# Designing a minibinder against a bacterial 8-oxo-dGTP diphosphatase

The target was a bacterial 8-oxo-dGTP diphosphatase, an enzyme that breaks down oxidized dGTP before it can enter DNA.

Target sequence: MRRKIRVVGAMIERDGKYLITQRPARASLPLLWEFPGGRVEPGETDEEALARELSEEMGIEVAVGPRVIHVEHAYESYDIDFCVYRCRHVDGVIQHQGVNDHRWVSPHELDDYEFPAADEKTIAKLLGL

Starting binder, 82 residues: NNEEREEKKEYIYYIGFRANRILLEKAIAEGFTPEEVKRLKEIFMEKFEKNVAKDLKLTDEEIEQKLAEIEKEALEEVIAAR

Here is the predicted structure of the unmutated complex.
């Protein structure tokens, strides 16, 4: 009976750095950092959800490539099924339409930022741990 | 309240997973084998789940102390198995 939520994230790389975004102050888990993305809605593919979320949150277009990370994480009231896809920024200038801020960070800079637990699992997998 | 309790659980898991990742990165840098790193991850997470993740009344200081103890114990178990 426990809810399972499917979430997608984008690993967007530019010159050895990855795009991370900050959650809005009034959202759940406020001001935490994350890989950009969001929930998959009924009837959407993962690619469709990523395209929609990135357009809504930042006004950008991306080319969605292969899935590179798959993580499951259990919270008390729900489980998440979190997939991260390698993406290329194709068009648009990043706007803060649904995020508080953004950064381009190298992997070793990730420790300077606070992430949700599911994203910490993703980071570990990205680093081969 | 329930919202506050859920936020605490998320915070504890964030801290636990982050501490584990940092521990594993250090172990790799110190020359632990891939099998040793995998075993360290398993031991740390088992002890974390059992002793920290379920106790929502722990203060931040108590969590930090317990994580340090878990790190030490996990390292000792992996080294002892060599």

The site on the target comprised Leu29 and Leu32, a strand and loop from His73 to Tyr78, and much of the stretch from Leu110 to Leu129. It mixed hydrophobic patches with the acidic Glu76, Asp111, Glu114 and Glu120, and the binder lay across it mainly through its first helix. None of these binders was made or assayed; all structures and binding effects are predictions.

Each variant was built on the template, meaning the best design up to that point.

## 1. Tyr13Gln/Arg21Met

Tyr13Gln/Arg21Met ranked far worse than the starting design. In the binder's first helix, Tyr13 had rested against target His73, while Arg21 had formed salt bridges with target Asp111 and Glu120 and touched Ile123, Ala124 and Leu129. The variant could not be placed reliably. Losing the charge between two acids was a plausible cause, but neither replacement was tested alone.

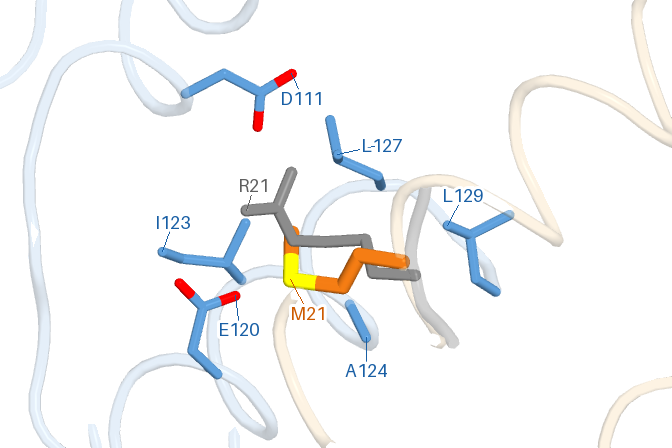
Arg21Met overlaid on the template's pose, with the old side chain in gray, the new one in orange and target residues, including Asp111 and Glu120, in blue. The close-ups each come from a single predicted structure, whose polar contacts are dashed; the text counts only contacts that most of the models share.

## 2. Tyr14Arg/Phe17Tyr

Tyr14Arg/Phe17Tyr was predicted to boost binding greatly and became the template. Binder Tyr14 had lain against target Glu114, Phe115 and Glu120. Arginine instead formed a salt bridge with Glu114 and contacted target Leu32, Pro116 and Ala117, making use of both its charged tip and its long stem. Binder Tyr17 kept the phenylalanine's contacts with target His73, Ala117 and Lys121, adding a hydrogen bond to His73 and contact with Glu120. Nearby, binder Arg18 gained a hydrogen bond to the backbone of target Tyr113. This comparison alone could not divide the credit.

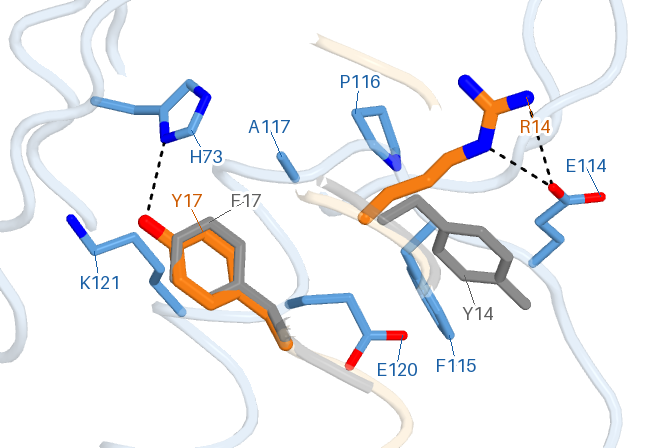
Tyr14Arg/Phe17Tyr among target residues including His73, Glu114, Pro116 and Glu120.

## 3. Arg14Asn

With Arg14Asn, predicted binding was much weaker than the new template's, and no dependable binding mode emerged. Asparagine is short and neutral, so it probably could neither replace the salt bridge to target Glu114 nor span the surface formed by Leu32, Pro116 and Ala117.

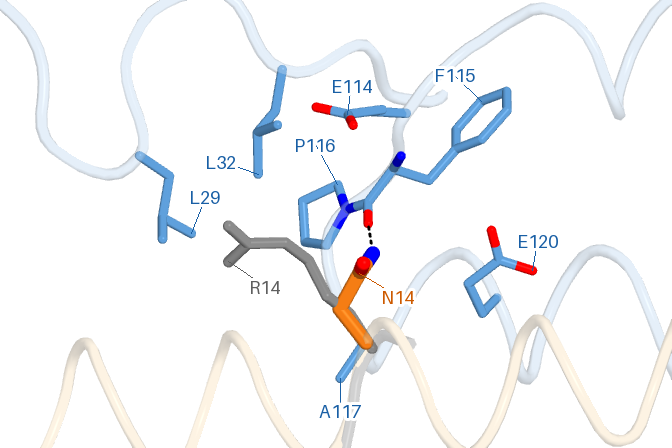
Arg14Asn beside target Leu32, Glu114, Pro116 and Ala117.

## 4. Arg5Pro/Glu10Asp

Computed binding went down sharply with Arg5Pro/Glu10Asp. Near the start of the binder's first helix, Pro5 still touched target Glu76 but lacked the arginine's salt bridge to it. Binder Asp10 preserved the glutamate's hydrogen bonds to target Tyr75 and the Ala117 backbone. Suspicion therefore fell on proline, which removed a charge pair and can disturb a helix, although the pairing left that unproven.

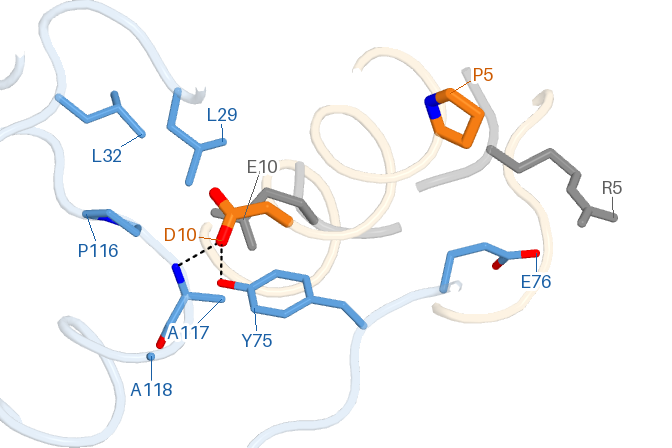
Arg5Pro/Glu10Asp with target Leu29, Tyr75, Glu76 and Ala117.

## 5. Arg18Tyr/Arg21Met

The predicted effect of Arg18Tyr/Arg21Met was strongly negative. Binder Arg18 had donated hydrogen bonds to the backbone of target Asp111 and Tyr113, and Arg21, one turn along, had paired with target Asp111 and Glu120. The variant had no trustworthy pose. Stripping both positive charges from opposite this acidic patch likely explained the loss.

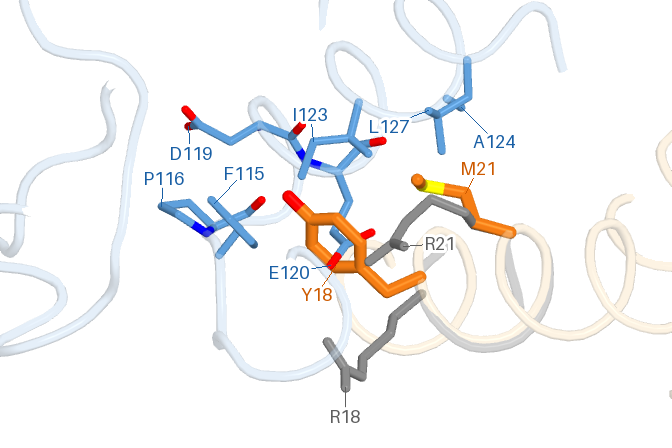
Arg18Tyr/Arg21Met superimposed on the template's pose, near target Phe115, Asp119, Glu120 and Ile123.

## 6. Ile22Val

Ile22Val left predicted binding essentially unchanged and was not kept. Binder Ile22 had leaned on target Asp111, which the shorter valine only grazed. A contact between a hydrocarbon side chain and an acidic residue apparently contributed little here.

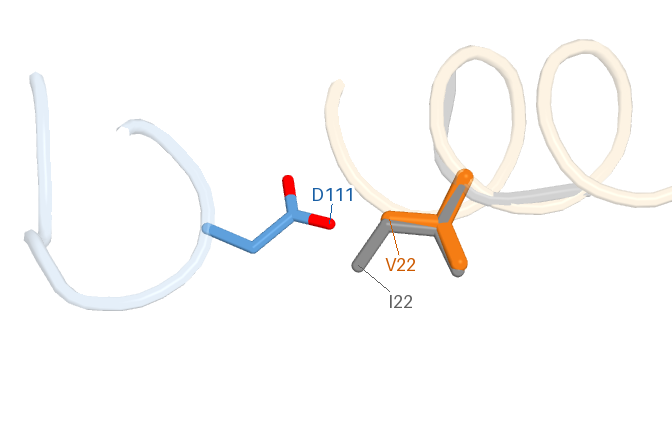
Ile22Val next to target Asp111.

## 7. Arg5Asn/Leu24Trp

Arg5Asn/Leu24Trp was predicted to diminish binding severely. The replacements lay toward opposite ends of the binder's first helix, where Arg5 had paired with target Glu76 and Leu24 had made hydrophobic contact with target Leu129. With no credible placement for the variant, the lost charge, the bulky indole or both could have been responsible.

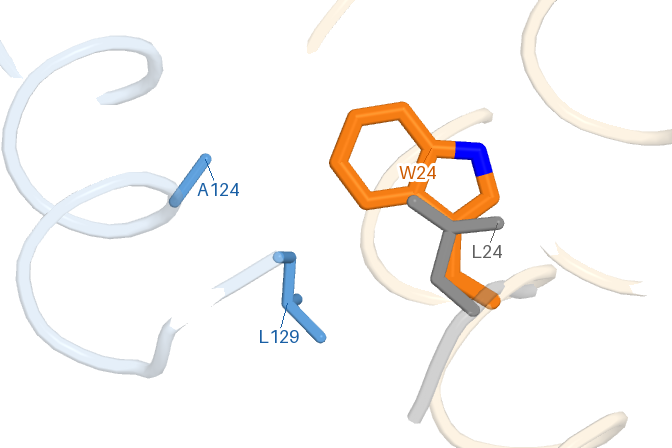
Leu24Trp with target Ala124 and Leu129.

## 8. Lys41Leu

Lys41Leu ranked far worse than the template. From the binder's second helix, Lys41 had hydrogen-bonded to the backbone of target Leu129. Leucine has no side-chain donor and made no lasting contact with the target. New contacts elsewhere, from binder Arg14 to target Phe115 and binder Glu25 to target Leu127, evidently did not compensate.

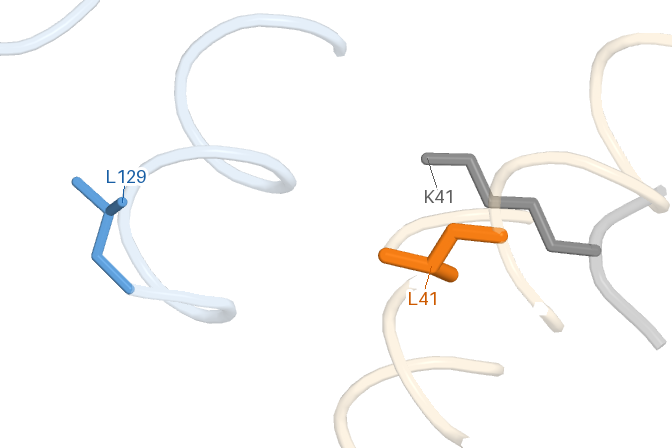
Lys41Leu near target Leu129.

## 9. Lys41Gln

Predicted binding was weaker with Lys41Gln, though the drop was smaller than with leucine. Glutamine only brushed target Leu129, and the backbone hydrogen bond was again missing. Together, the two replacements suggested that polarity alone was insufficient and that lysine's reach or charge mattered.

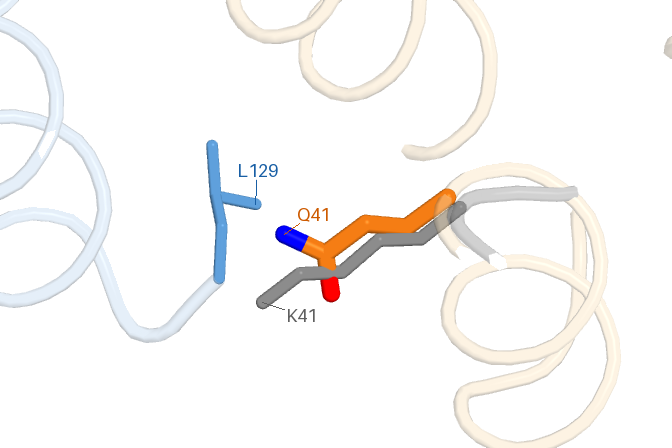
Lys41Gln near target Leu129.

## 10. Leu24Arg

Leu24Arg sent computed binding steeply down. It put a long, charged side chain where the binder's leucine had met target Leu129, and the variant's position on the target became uncertain. A moderately sized hydrophobic residue seemed to suit this spot, a reading also consistent with the tryptophan in variant 7.

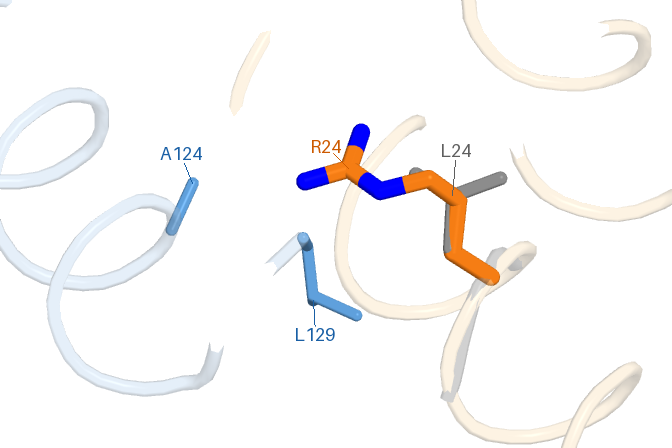
Leu24Arg laid over the template's pose, beside target Ala124 and Leu129.

## 11. Ile15Lys

The predicted effect of Ile15Lys was positive, and this variant became the template. Binder Ile15 had made no consistent contact, whereas lysine reached target Glu114 and formed a salt bridge, joining binder Arg14 at that acid. Binder Glu10 also regained contact with target Pro116. The gain probably came from giving an idle helix position a charge complementary to the nearby target loop.

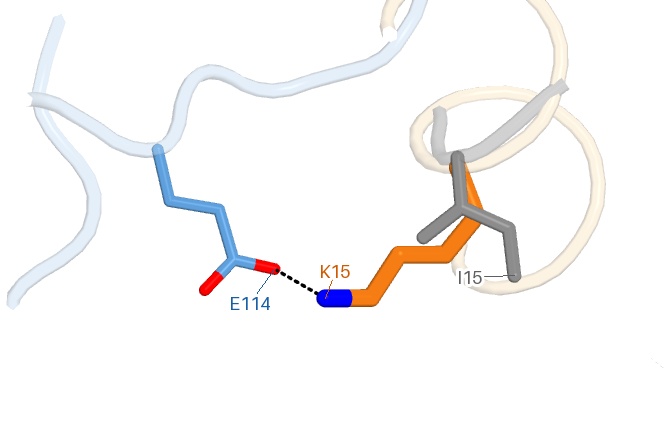
Ile15Lys with target Glu114.

## 12. Glu10Asp

On its own, Glu10Asp ranked about level with the template, so glutamate stayed. Both acids contacted target Leu29, Tyr75 and Pro116 and hydrogen-bonded to Tyr75 and the Ala117 backbone. The carboxylate seemed to matter more than the length of its side chain. This also pointed to Arg5Pro as the problem in variant 4, albeit on an earlier template.

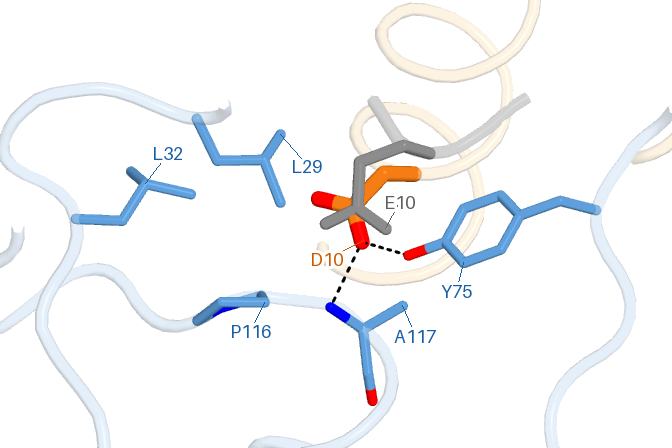
Glu10Asp among target Leu29, Leu32, Tyr75, Pro116 and Ala117.

## 13. Arg5Lys/Arg14His

Arg5Lys/Arg14His made predicted binding much weaker. Despite retaining a positive charge, binder Lys5 did not maintain the salt bridge to target Glu76. Binder His14 hydrogen-bonded to target Glu114 and the Phe115 backbone, but gave up the arginine's salt bridge and its contacts with Leu32, Pro116 and Ala117. Binder Arg18 also lost its bond to the target Tyr113 backbone. The new hydrogen bonds appeared a poor trade, though the cost of each replacement was unresolved.

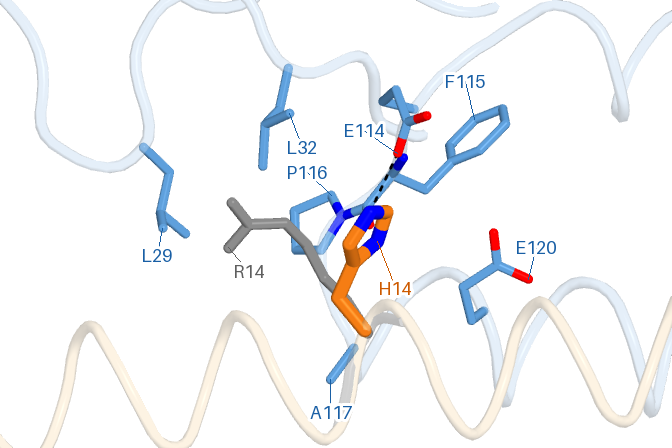
Arg14His with target Leu32, Glu114, Phe115 and Pro116.

## 14. Glu10Asn/Leu24Trp

For Glu10Asn/Leu24Trp, computed binding fell a long way, and no convincing complex was obtained. Asparagine removed the binder carboxylate that had accepted hydrogen bonds from target Tyr75 and Ala117, while tryptophan added bulk opposite target Leu129. Since Leu24Trp had already appeared in a poorly ranked variant, the loss could not be pinned on position 10.

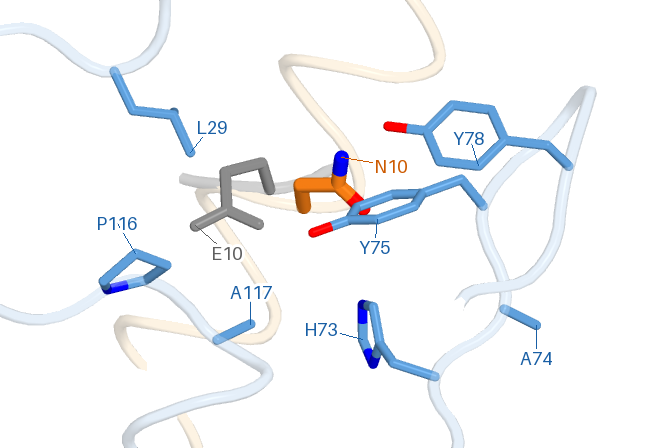
Glu10Asn overlaid on the template's pose, near target Leu29, Tyr75, Pro116 and Ala117.

## 15. Arg14Met/Arg18Ser

Arg14Met/Arg18Ser had a large negative predicted effect and left the binding mode undefined. Methionine could mimic the stem of binder Arg14 but not its salt bridge to target Glu114. Serine was probably too short to reach the backbone of target Asp111 and Tyr113, as Arg18 had. Either loss might have loosened the hold on this part of the target.

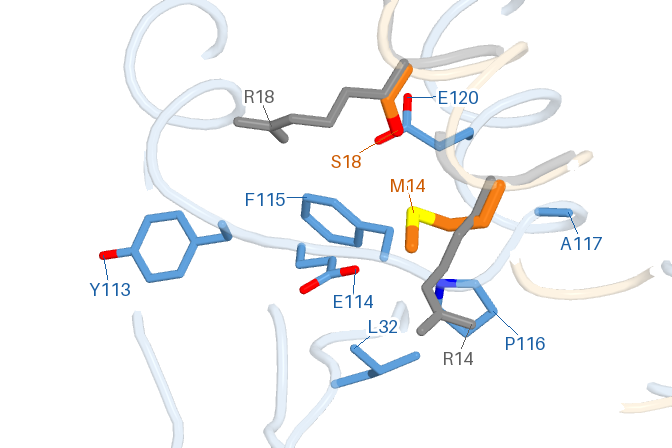
Arg14Met/Arg18Ser placed on the template's pose, with target Leu32, Tyr113, Glu114 and Glu120.

## 16. Tyr13Asp/Ile28Val

Computed binding went up with Tyr13Asp/Ile28Val, and both replacements passed into the template. Binder Tyr13 had simply rested on target His73; aspartate kept that contact and added a hydrogen bond, a natural pairing of carboxylate and imidazole. Binder position 28 only skimmed target Leu129 before and after, making Asp13 the likelier contributor, though it was not isolated. Elsewhere, binder Leu56 gained contact with target Glu76 and binder Glu25 with target Leu127, while binder Lys9 lost its salt bridge to Glu76.

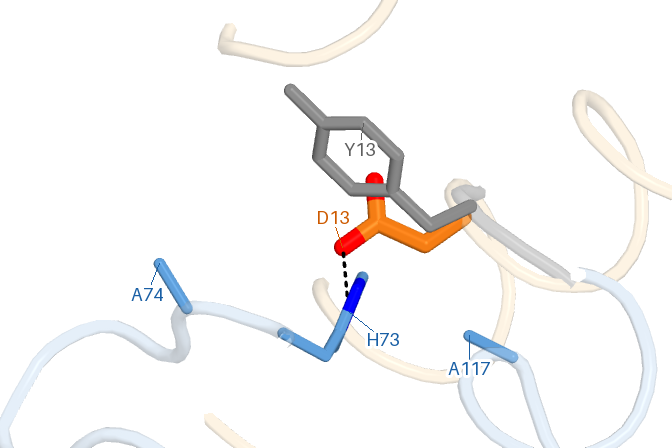
Tyr13Asp with target His73, Ala74 and Ala117.

## 17. Asp13His/Val28Trp

Asp13His/Val28Trp ranked far worse than the updated template. Binder His13 still touched target His73 but without the hydrogen bond, and binder Leu56 lost its contact with target Glu76. For all its size, binder Trp28 hardly engaged target Leu129. The result fitted a useful role for Asp13, although a penalty from tryptophan could not be excluded.

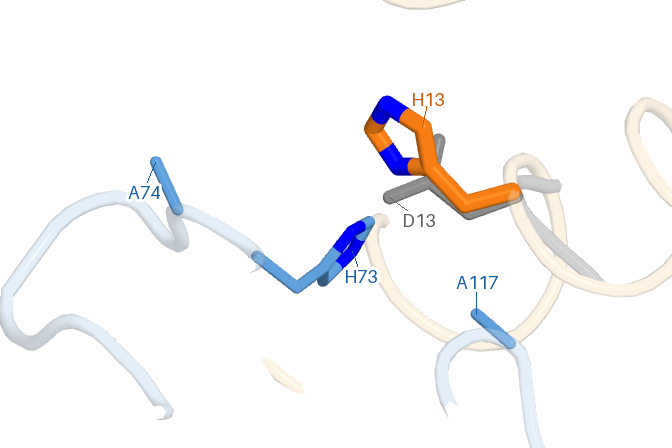
Asp13His with target His73, Ala74 and Ala117.

## 18. Glu10Pro

Glu10Pro was predicted to diminish binding drastically, and the variant found no reliable position on the target. Proline could not reproduce the glutamate's hydrogen bonds to target Tyr75 and the Ala117 backbone. Lacking a backbone NH, it may also have distorted the binder's main interface helix.

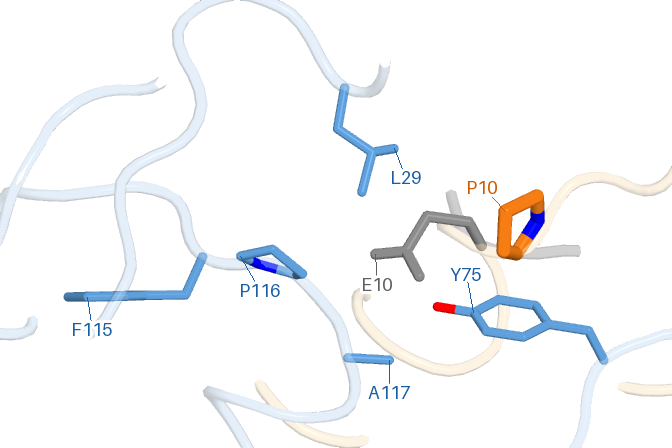
Glu10Pro superimposed on the template's pose, beside target Leu29, Tyr75, Pro116 and Ala117.

## 19. Tyr17Phe/Glu46Lys

Tyr17Phe/Glu46Lys made no appreciable difference to predicted binding, and the template was retained. Either ring at binder position 17 lay against target His73, Ala117, Glu120 and Lys121; the tyrosine's earlier hydrogen bond to His73 was already absent from this template. Position 46, in the binder's second helix, had no persistent target contact with either charge. The hydroxyl thus looked dispensable, hinting that Arg14 had supplied most of the gain in variant 2.

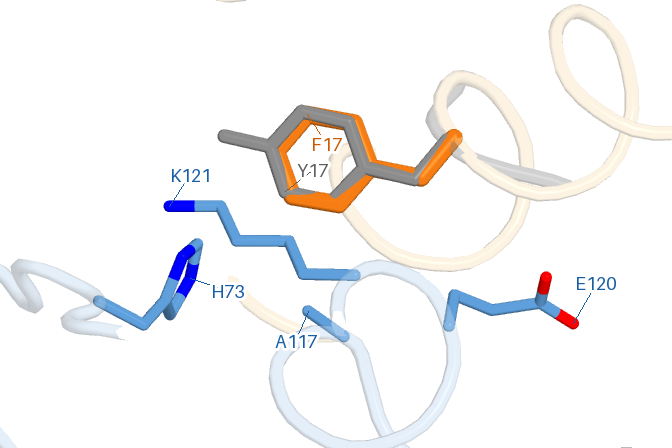
Tyr17Phe among target His73, Ala117, Glu120 and Lys121.

## The final design

The best design was variant 16, which carried Tyr13Asp/Tyr14Arg/Ile15Lys/Phe17Tyr/Ile28Val relative to the start. It ranked far better than the starting binder, and its interface was predicted with confidence.

Final sequence: NNEEREEKKEYIDRKGYRANRILLEKAVAEGFTPEEVKRLKEIFMEKFEKNVAKDLKLTDEEIEQKLAEIEKEALEEVIAAR

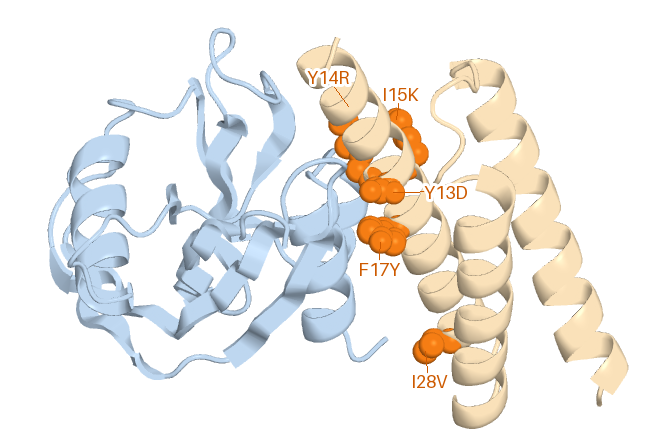
The whole final complex, with the target in pale blue, the binder in pale orange and the side chains that differ from the start as orange spheres.

## What this target wants from a binder

The predictions favored a helix presenting long, positive side chains to target Asp111, Glu114 and Glu120. Binder Arg14 and Lys15 at Glu114 each had support from a single replacement. Arg18 and Arg21 engaged the other two acids and the adjacent backbone, though the evidence for them came only from paired replacements. From the second helix, lysine at position 41 was preferred for reaching the target Leu129 backbone.

Toward target His73 and Tyr75, the predictions favored acidic hydrogen-bond acceptors: glutamate or aspartate at binder position 10 and, probably, aspartate at 13. Arginine appeared useful at binder position 5, either phenylalanine or tyrosine served at 17, and leucine suited 24. Positions 22 and 46 tolerated the replacements tried.

The changes to avoid, by these predictions, were neutralizing the basic side chains at the interface, putting proline in the first helix, and placing arginine at position 24. Tryptophan at 24 or 28 was also suspect, although it was never tried alone.